Nanobody mutants against the ribosomal processing cysteine protease Prp

Target, Prp from Spirochaetota: MIQIRIQTKRNEFVLEVEGHAGLGKKGEDILCASVSGMVQMLELGLLALAGLSEKNIEKKDGFLKLHCFFNQESDVLLKTFILSAKVLERQNPEKIKVFQIEKTVKQ

Starting nanobody, numbered sequentially along the chain: EVQLVESGGGLVQPGGSLRLSCVGSGRRLMYYSVGWYRQAPGQEPEFLARITVVGDANYADSVKGRFTISRDLAKSTVYLQMDYLKPEDTAVYYCNAKKKGQKPDAWGQGTQVTVSS

Predicted complex (target, then binder):
């Protein structure tokens, strides 16, 4: 199962994606490739365009975790990723799960 | 931070060519917009060329048609090809790397280019 976790706060977010590396079964390979492509696009966009630092990325086979501050560019990139992930979840509810958690800031 | 080292400078005759390299280390240069500048003694620094992360290039009018900026993402390197060199091209050449969220910009220490008969 591919798991996508987004934790948001006022100024920052944490994204965690796992289970998107090479599955052995036909059809699951296509889905893993789709998610891996989406993750790579987001990572490159955040690094090159949105000010993400490489030091805030943990990456290994079938696992990505990153911590990024919100700005105009990262907000659009994250929203685009979430929209795409939710479309895939709706089409493949037994294979992809999207978790969104918003942390409330108390004043 | 990205560290930058320029190379490829030297002595060349008028009409000759040189290829400068800007090598990034510590961070991957592929995430940076990279530009070339030069400074001759007693003069203000001059912008020459810049290449974006997606490979779009722009040039100062003074070098357009003679200089070409390019990048090799696999080697973490940006090049400045300089053709039809003139004595007025004599200067120290610097590369500069810019990335959103990183201030100040990264600069190399420079490489000397001398064009003389």
């Amino acid at each position: 199962m591919i798991q996508i976790r987004i934790q948001t706060k006022r100024n920052e977010f944490v994204l965690e994606v796992e289970g998107h590396a090479g599955l052995g079964k036909k059809g699951e390979d296509i889905l893993c490739a789709s998610v891996s492509g989406m993750v790579q696009m987001l990572e490159l966009g955040l690094l090159a365009l949105a000010g993400l630092s490489e030091k805030n990325i943990e990456k290994k086979d079938g696992f990505l975790k990153l911590h990024c501050f919100f700005n105009q560019e990262s907000d659009v990139l994250l929203k685009t990723f979430i929209l795409s992930a939710k479309v895939l979840e709706r089409q493949n509810p037994e294979k992809i799960k999207v978790f969104q958690i918003e942390k409330t800031v108390k004043q | 931070e990205v560290q930058l080292v320029e190379s490829g400078g030297g002595l060349v005759q008028p009409g000759g060519s040189l290829r400068l390299s800007c090598v990034g280390s510590g961070r991957r240069l592929m995430y940076y917009s990279v530009g070339w500048y030069r400074q001759a003694p007693g003069q203000e620094p001059e912008f020459l060329a810049r290449i974006t992360v997606v490979g779009d290039a722009n040039y100062a009018d003074s070098v357009k048609g003679r200089f070409t900026i390019s990048r090799d993402l696999a080697k973490s390197t940006v090049y400045l090809q300089m053709d039809y060199l003139k004595p007025e091209d004599t200067a120290v050449y610097y590369c500069n790397a810019k990335k959103k969220g990183q201030k100040p910009d990264a600069w190399g220490q420079g490489t000397q280019v001398t064009v003389s008969s």

All structures and binding outcomes here were computed, and none was measured in an experiment.

With D56T, the modelled complex seemed about as tightly bound as the starting one. Neither aspartate nor threonine at this CDR2 position kept a contact with the target, which may be why losing the negative charge mattered little. The starting design was kept.

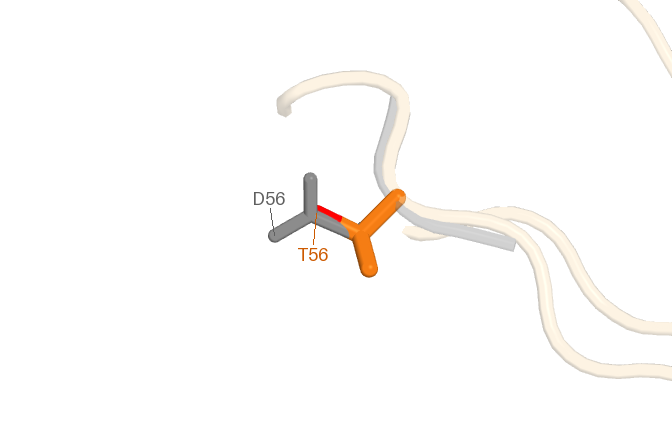
D56T, with the old side chain gray and the new one orange; target residues, otherwise blue, are too distant to be drawn. These views use one predicted model apiece and draw its polar contacts as dashes; the text follows the consensus of the predictions, so the two can differ.

Mutant M30I: predicted affinity was flat. Methionine in CDR1 only grazed target L44, and the branched isoleucine did the same. One hydrophobic residue had replaced another at the margin of the interface, and the mutation was not kept.

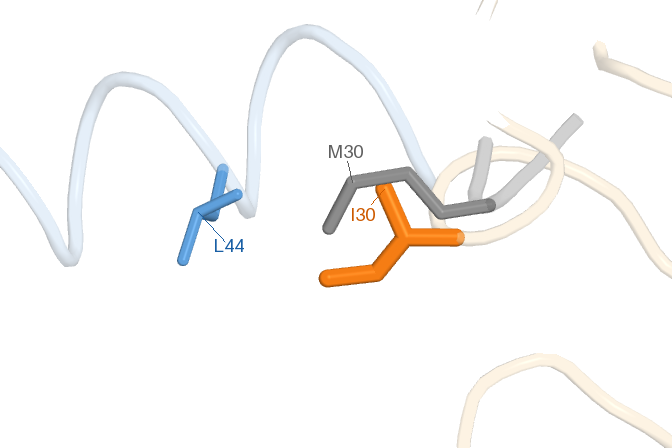
M30I beside target L44.

With T52S+V53Q+V54L applied, binding was predicted to be enhanced. In CDR2, V53 had rested against target A48, whereas the longer, polar Q53 hydrogen-bonded to that residue's backbone. Binder positions 52 and 54 had no lasting target contact before or after. The new bond was a plausible source of the gain, but the three mutations were not tested separately. This mutant became the best design so far.

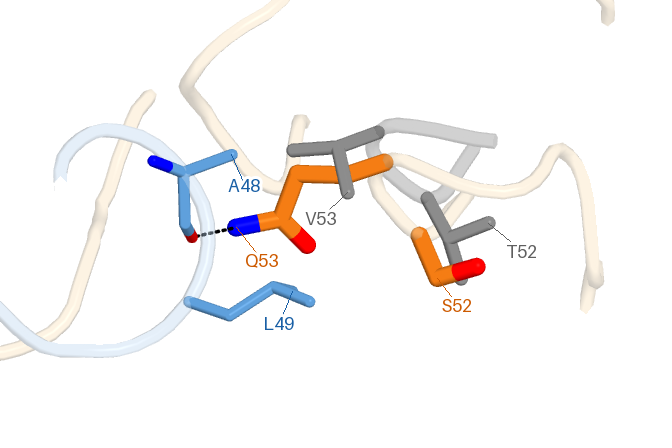
V53Q and T52S with target A48 and L49.

With M30I on this new background, the modelled complex seemed no tighter or looser. Binder M30 now packed against target L44, while isoleucine only brushed L44 and A48. The exchange made no clear difference, and methionine stayed.

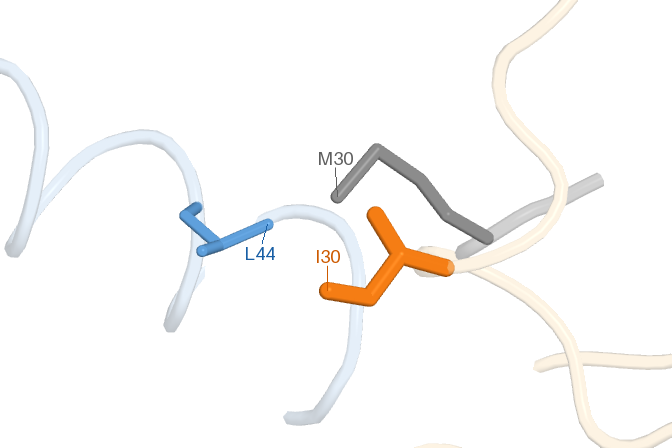
M30I near target L44.

Mutant R27K+K99W+K100N: predicted affinity was sharply down. In the best design so far, R27 in CDR1 formed a salt bridge with target E54. In CDR3, K99 hydrogen-bonded to the backbone of target L47 and L52, and K100 paired with target E73. The mutant could not be placed reliably on the target. Removing both CDR3 charges was a possible cause, though no single mutation could be blamed. All three were dropped.

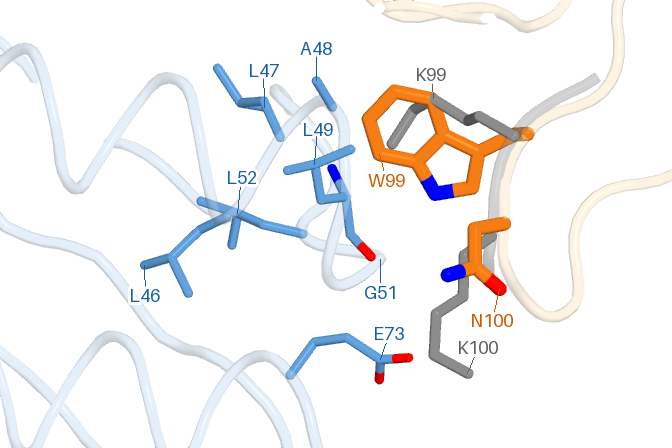
K100N and K99W laid onto the earlier design's pose, with target residues including L47, G51, L52 and E73.

With R27T applied, computed binding improved. Arginine had lain against target E54 and formed a salt bridge with it, and threonine made a hydrogen bond to the same residue instead. A short hydroxyl side chain may have held the glutamate at less cost in flexibility than a long arginine. R27T was carried forward.

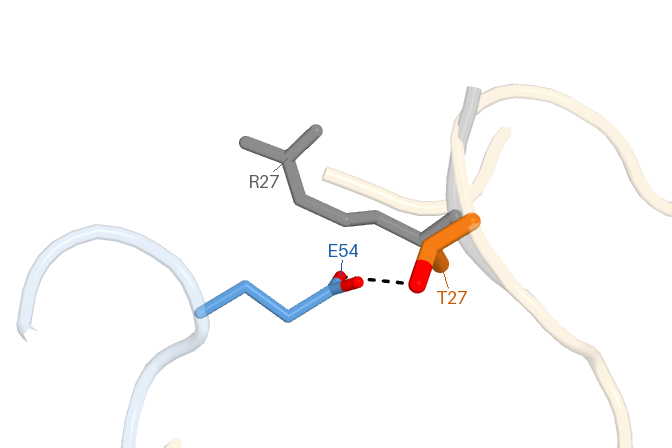
R27T with target E54.

With Y31N, the modelled complex seemed far more loosely bound. The CDR1 tyrosine had packed against target L44, L47 and A48, a hydrophobic patch on a helix, and against E54 in a loop. With asparagine, no dependable binding arrangement emerged. A small polar amide probably could not cover the surface that the aromatic ring had buried. Y31 was retained.

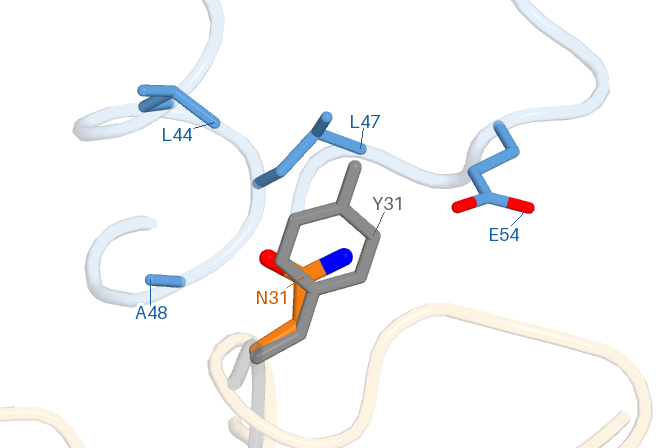
Y31N with target L44, L47, A48 and E54.

Mutant K100N: predicted affinity fell steeply. The lysine had stretched along target A50, G51, N71 and E73 and made a salt bridge with E73. Asparagine, shorter and neutral, offered only a hydrogen bond to the backbone of target L49. That apparently could not replace the packing and charge pairing, so K100 stayed.

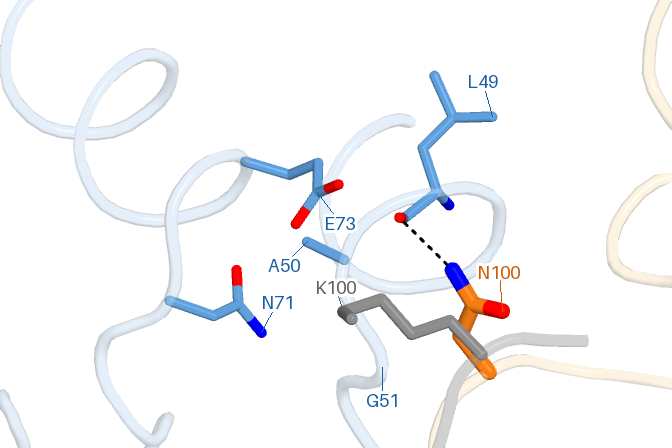
K100N with target L49, A50, G51, N71 and E73.

With M30I applied to the design now carrying T27, binding was predicted to be stronger. Once again, methionine's packing against target L44 gave way to glancing contacts with L44 and A48. These contacts did not explain why a previously neutral mutation now helped. I30 joined the best design so far.

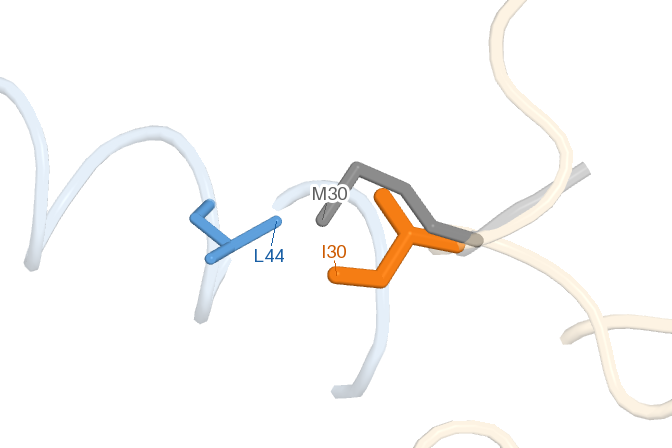
M30I next to target L44.

With Y31H+K100I+G101A, the modelled complex seemed much looser. The nanobody's position was too uncertain to assign new contacts. The mutations removed the tyrosine on the target's hydrophobic patch and the lysine paired with target E73, and added a methyl group where the CDR3 glycine had skimmed target G51. Earlier single mutants made binder positions 31 and 100 suspects, but their shares were unknown. The set was discarded.

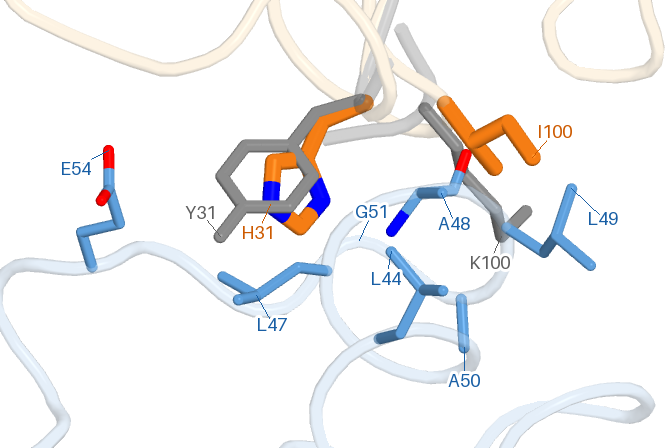
K100I and Y31H laid onto the earlier design's pose, with target residues including L44, L47, A48, A50 and G51.

Mutant T27R+I30Q+K99R: predicted affinity was far lower. Binder R27 traded threonine's hydrogen bond for a salt bridge with target E54, and Q30 packed against target L44, which isoleucine had only grazed. Binder R99 kept the backbone bonds to target L47 and L52 and added its own salt bridge with E54. These seemingly favorable contacts did not account for the loss, although the mutant did give up two earlier gains, T27 and I30. It was not kept.

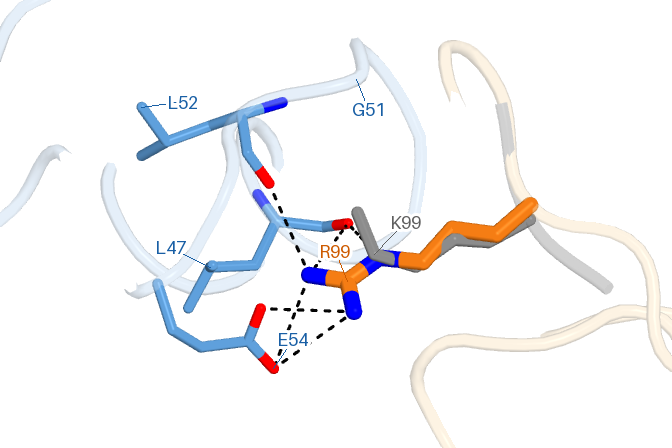
K99R with target L47, G51, L52 and E54.

With I30V+Y31H+G101L applied, expected binding was greatly reduced. No trustworthy pose was found. Binder I30 and G101 had touched the target only lightly, while Y31 had covered target L44, L47, A48 and E54. The smaller, more polar histidine may have suited that patch poorly, but it was never tried alone, and the other mutations could have contributed. None was carried forward.

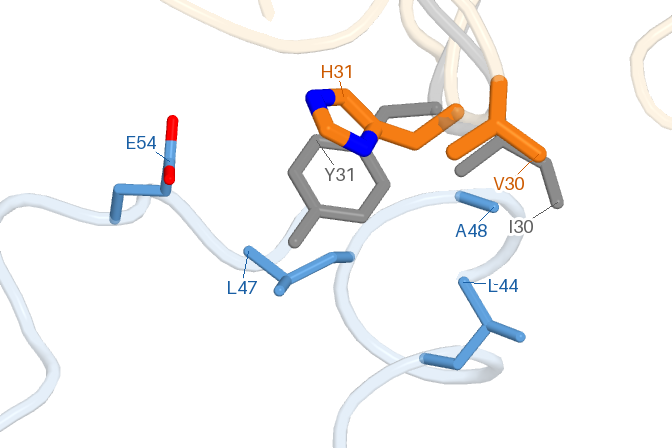
Y31H and I30V laid onto the earlier design's pose, with target L44, L47, A48 and E54.

With G101H, the modelled complex seemed more loosely bound. Where glycine had just brushed target G51, histidine packed against target A50 and N71 and hydrogen-bonded to N71 and E73. Binder Q53 also gained packing against target A48, and binder Q102 bonded to the backbone of target G51. However, binder K100 lost its packing against target A50, G51 and N71. The histidine appeared to compete with its neighbor for the same surface, at a net cost. G101 stayed.

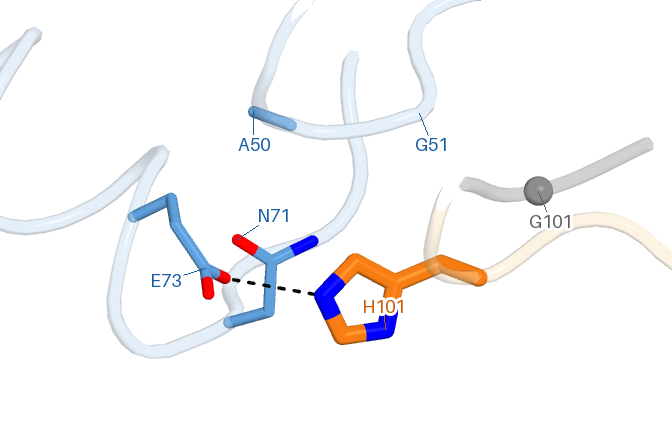
G101H with target A50, G51, N71 and E73.

Mutant T27L: predicted affinity dropped a long way. The hydrogen bond to target E54 disappeared, and leucine found no stable contact in its place. Arginine and threonine had both engaged that glutamate, suggesting that the position needed a hydrogen-bond donor. T27 was retained.

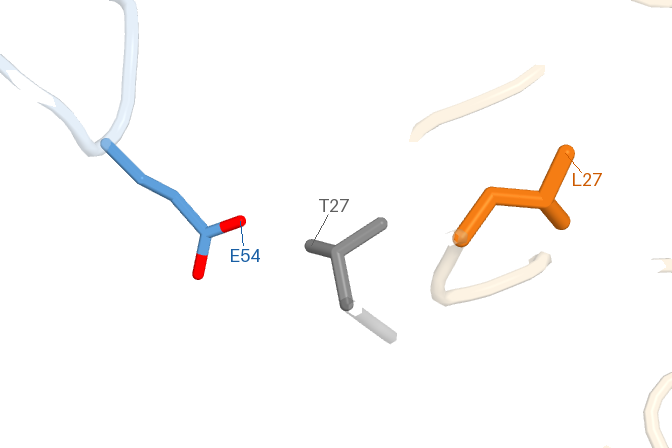
T27L with target E54.

With K99S applied, binding was predicted to be much weaker. Lysine had hydrogen-bonded to the backbone of target L47 and L52, whereas serine made no persistent contact. Serine can also donate a hydrogen bond, but it was probably too short to reach. The mutation was dropped.

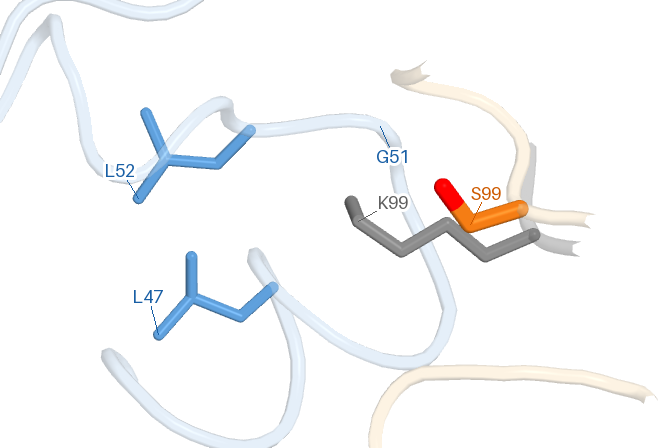
K99S with target L47, G51 and L52.

With K99Y, the modelled complex seemed far less tightly bound. The mutant had no reliable placement on the target. Tyrosine had more reach than serine, but its rigid, neutral ring presumably could not stand in for a flexible chain presenting an amine to the backbone of target L47 and L52. K99 stayed.

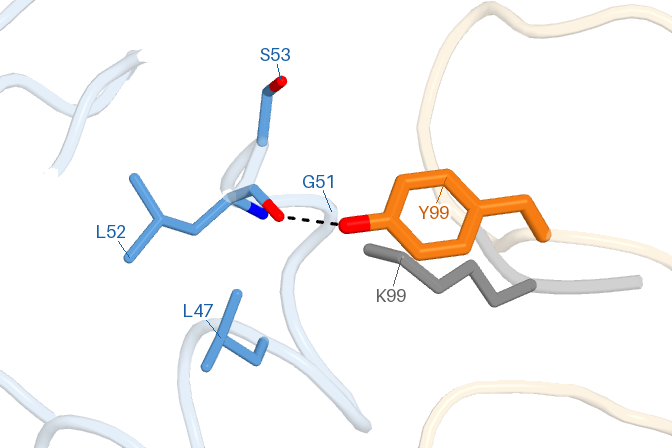
K99Y with target L47, G51, L52 and S53.

Mutant G101P: predicted affinity was heavily down. No convincing bound arrangement remained, and glycine's faint contact with target G51 was too small to explain that. Proline restricts the backbone and may have distorted the loop carrying binder K99 and K100. Alanine, leucine and histidine here had also appeared only in poorer mutants, consistent with a need for a small, flexible residue. Glycine was kept.

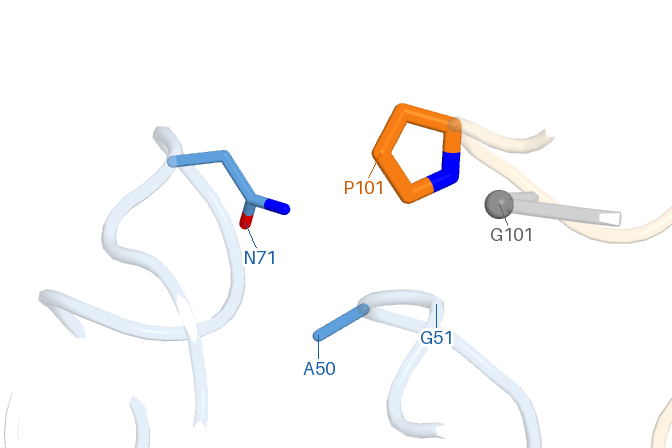
G101P with target A50, G51 and N71.

The best design overall carried R27T+M30I+T52S+V53Q+V54L. It was predicted to bind far better than the starting nanobody, and its interface was modelled with confidence.

Final sequence: EVQLVESGGGLVQPGGSLRLSCVGSGTRLIYYSVGWYRQAPGQEPEFLARISQLGDANYADSVKGRFTISRDLAKSTVYLQMDYLKPEDTAVYYCNAKKKGQKPDAWGQGTQVTVSS

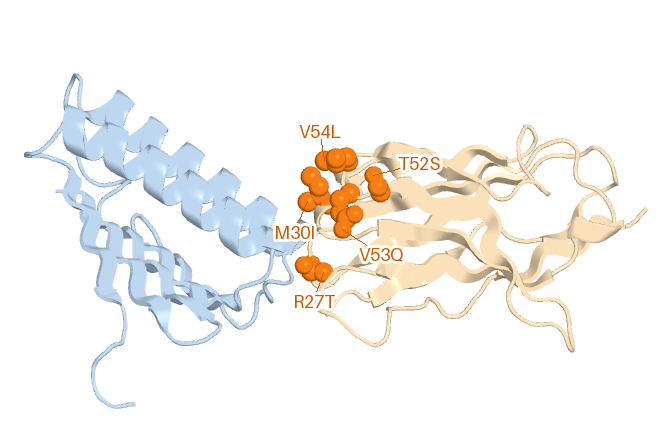
The whole final complex, with the target pale blue, the binder pale orange and the side chains that differ from the start as orange spheres.

Taken together, the predictions favored an interface carried by binder Y31, K99 and K100. Position 31 was best served by a large aromatic ring over target L44, L47 and A48. Position 99 favored a long, flexible donor reaching the backbone of target L47 and L52, and position 100 a long, positive side chain lying along target A50, G51 and N71 to pair with E73. Around these, the predictions preferred a short hydrogen-bond donor at binder position 27, facing target E54. Binder Q53, bonded to the backbone of target A48, was favored as part of a triple mutation, and I30 helped on only one background.

The changes to avoid in the binder were a small polar residue at 31, neutral replacements for either lysine, a hydrophobic residue at 27, and bulk or rigidity at 101. Extra contacts alone did not mean better predicted binding, particularly when they displaced those of K100.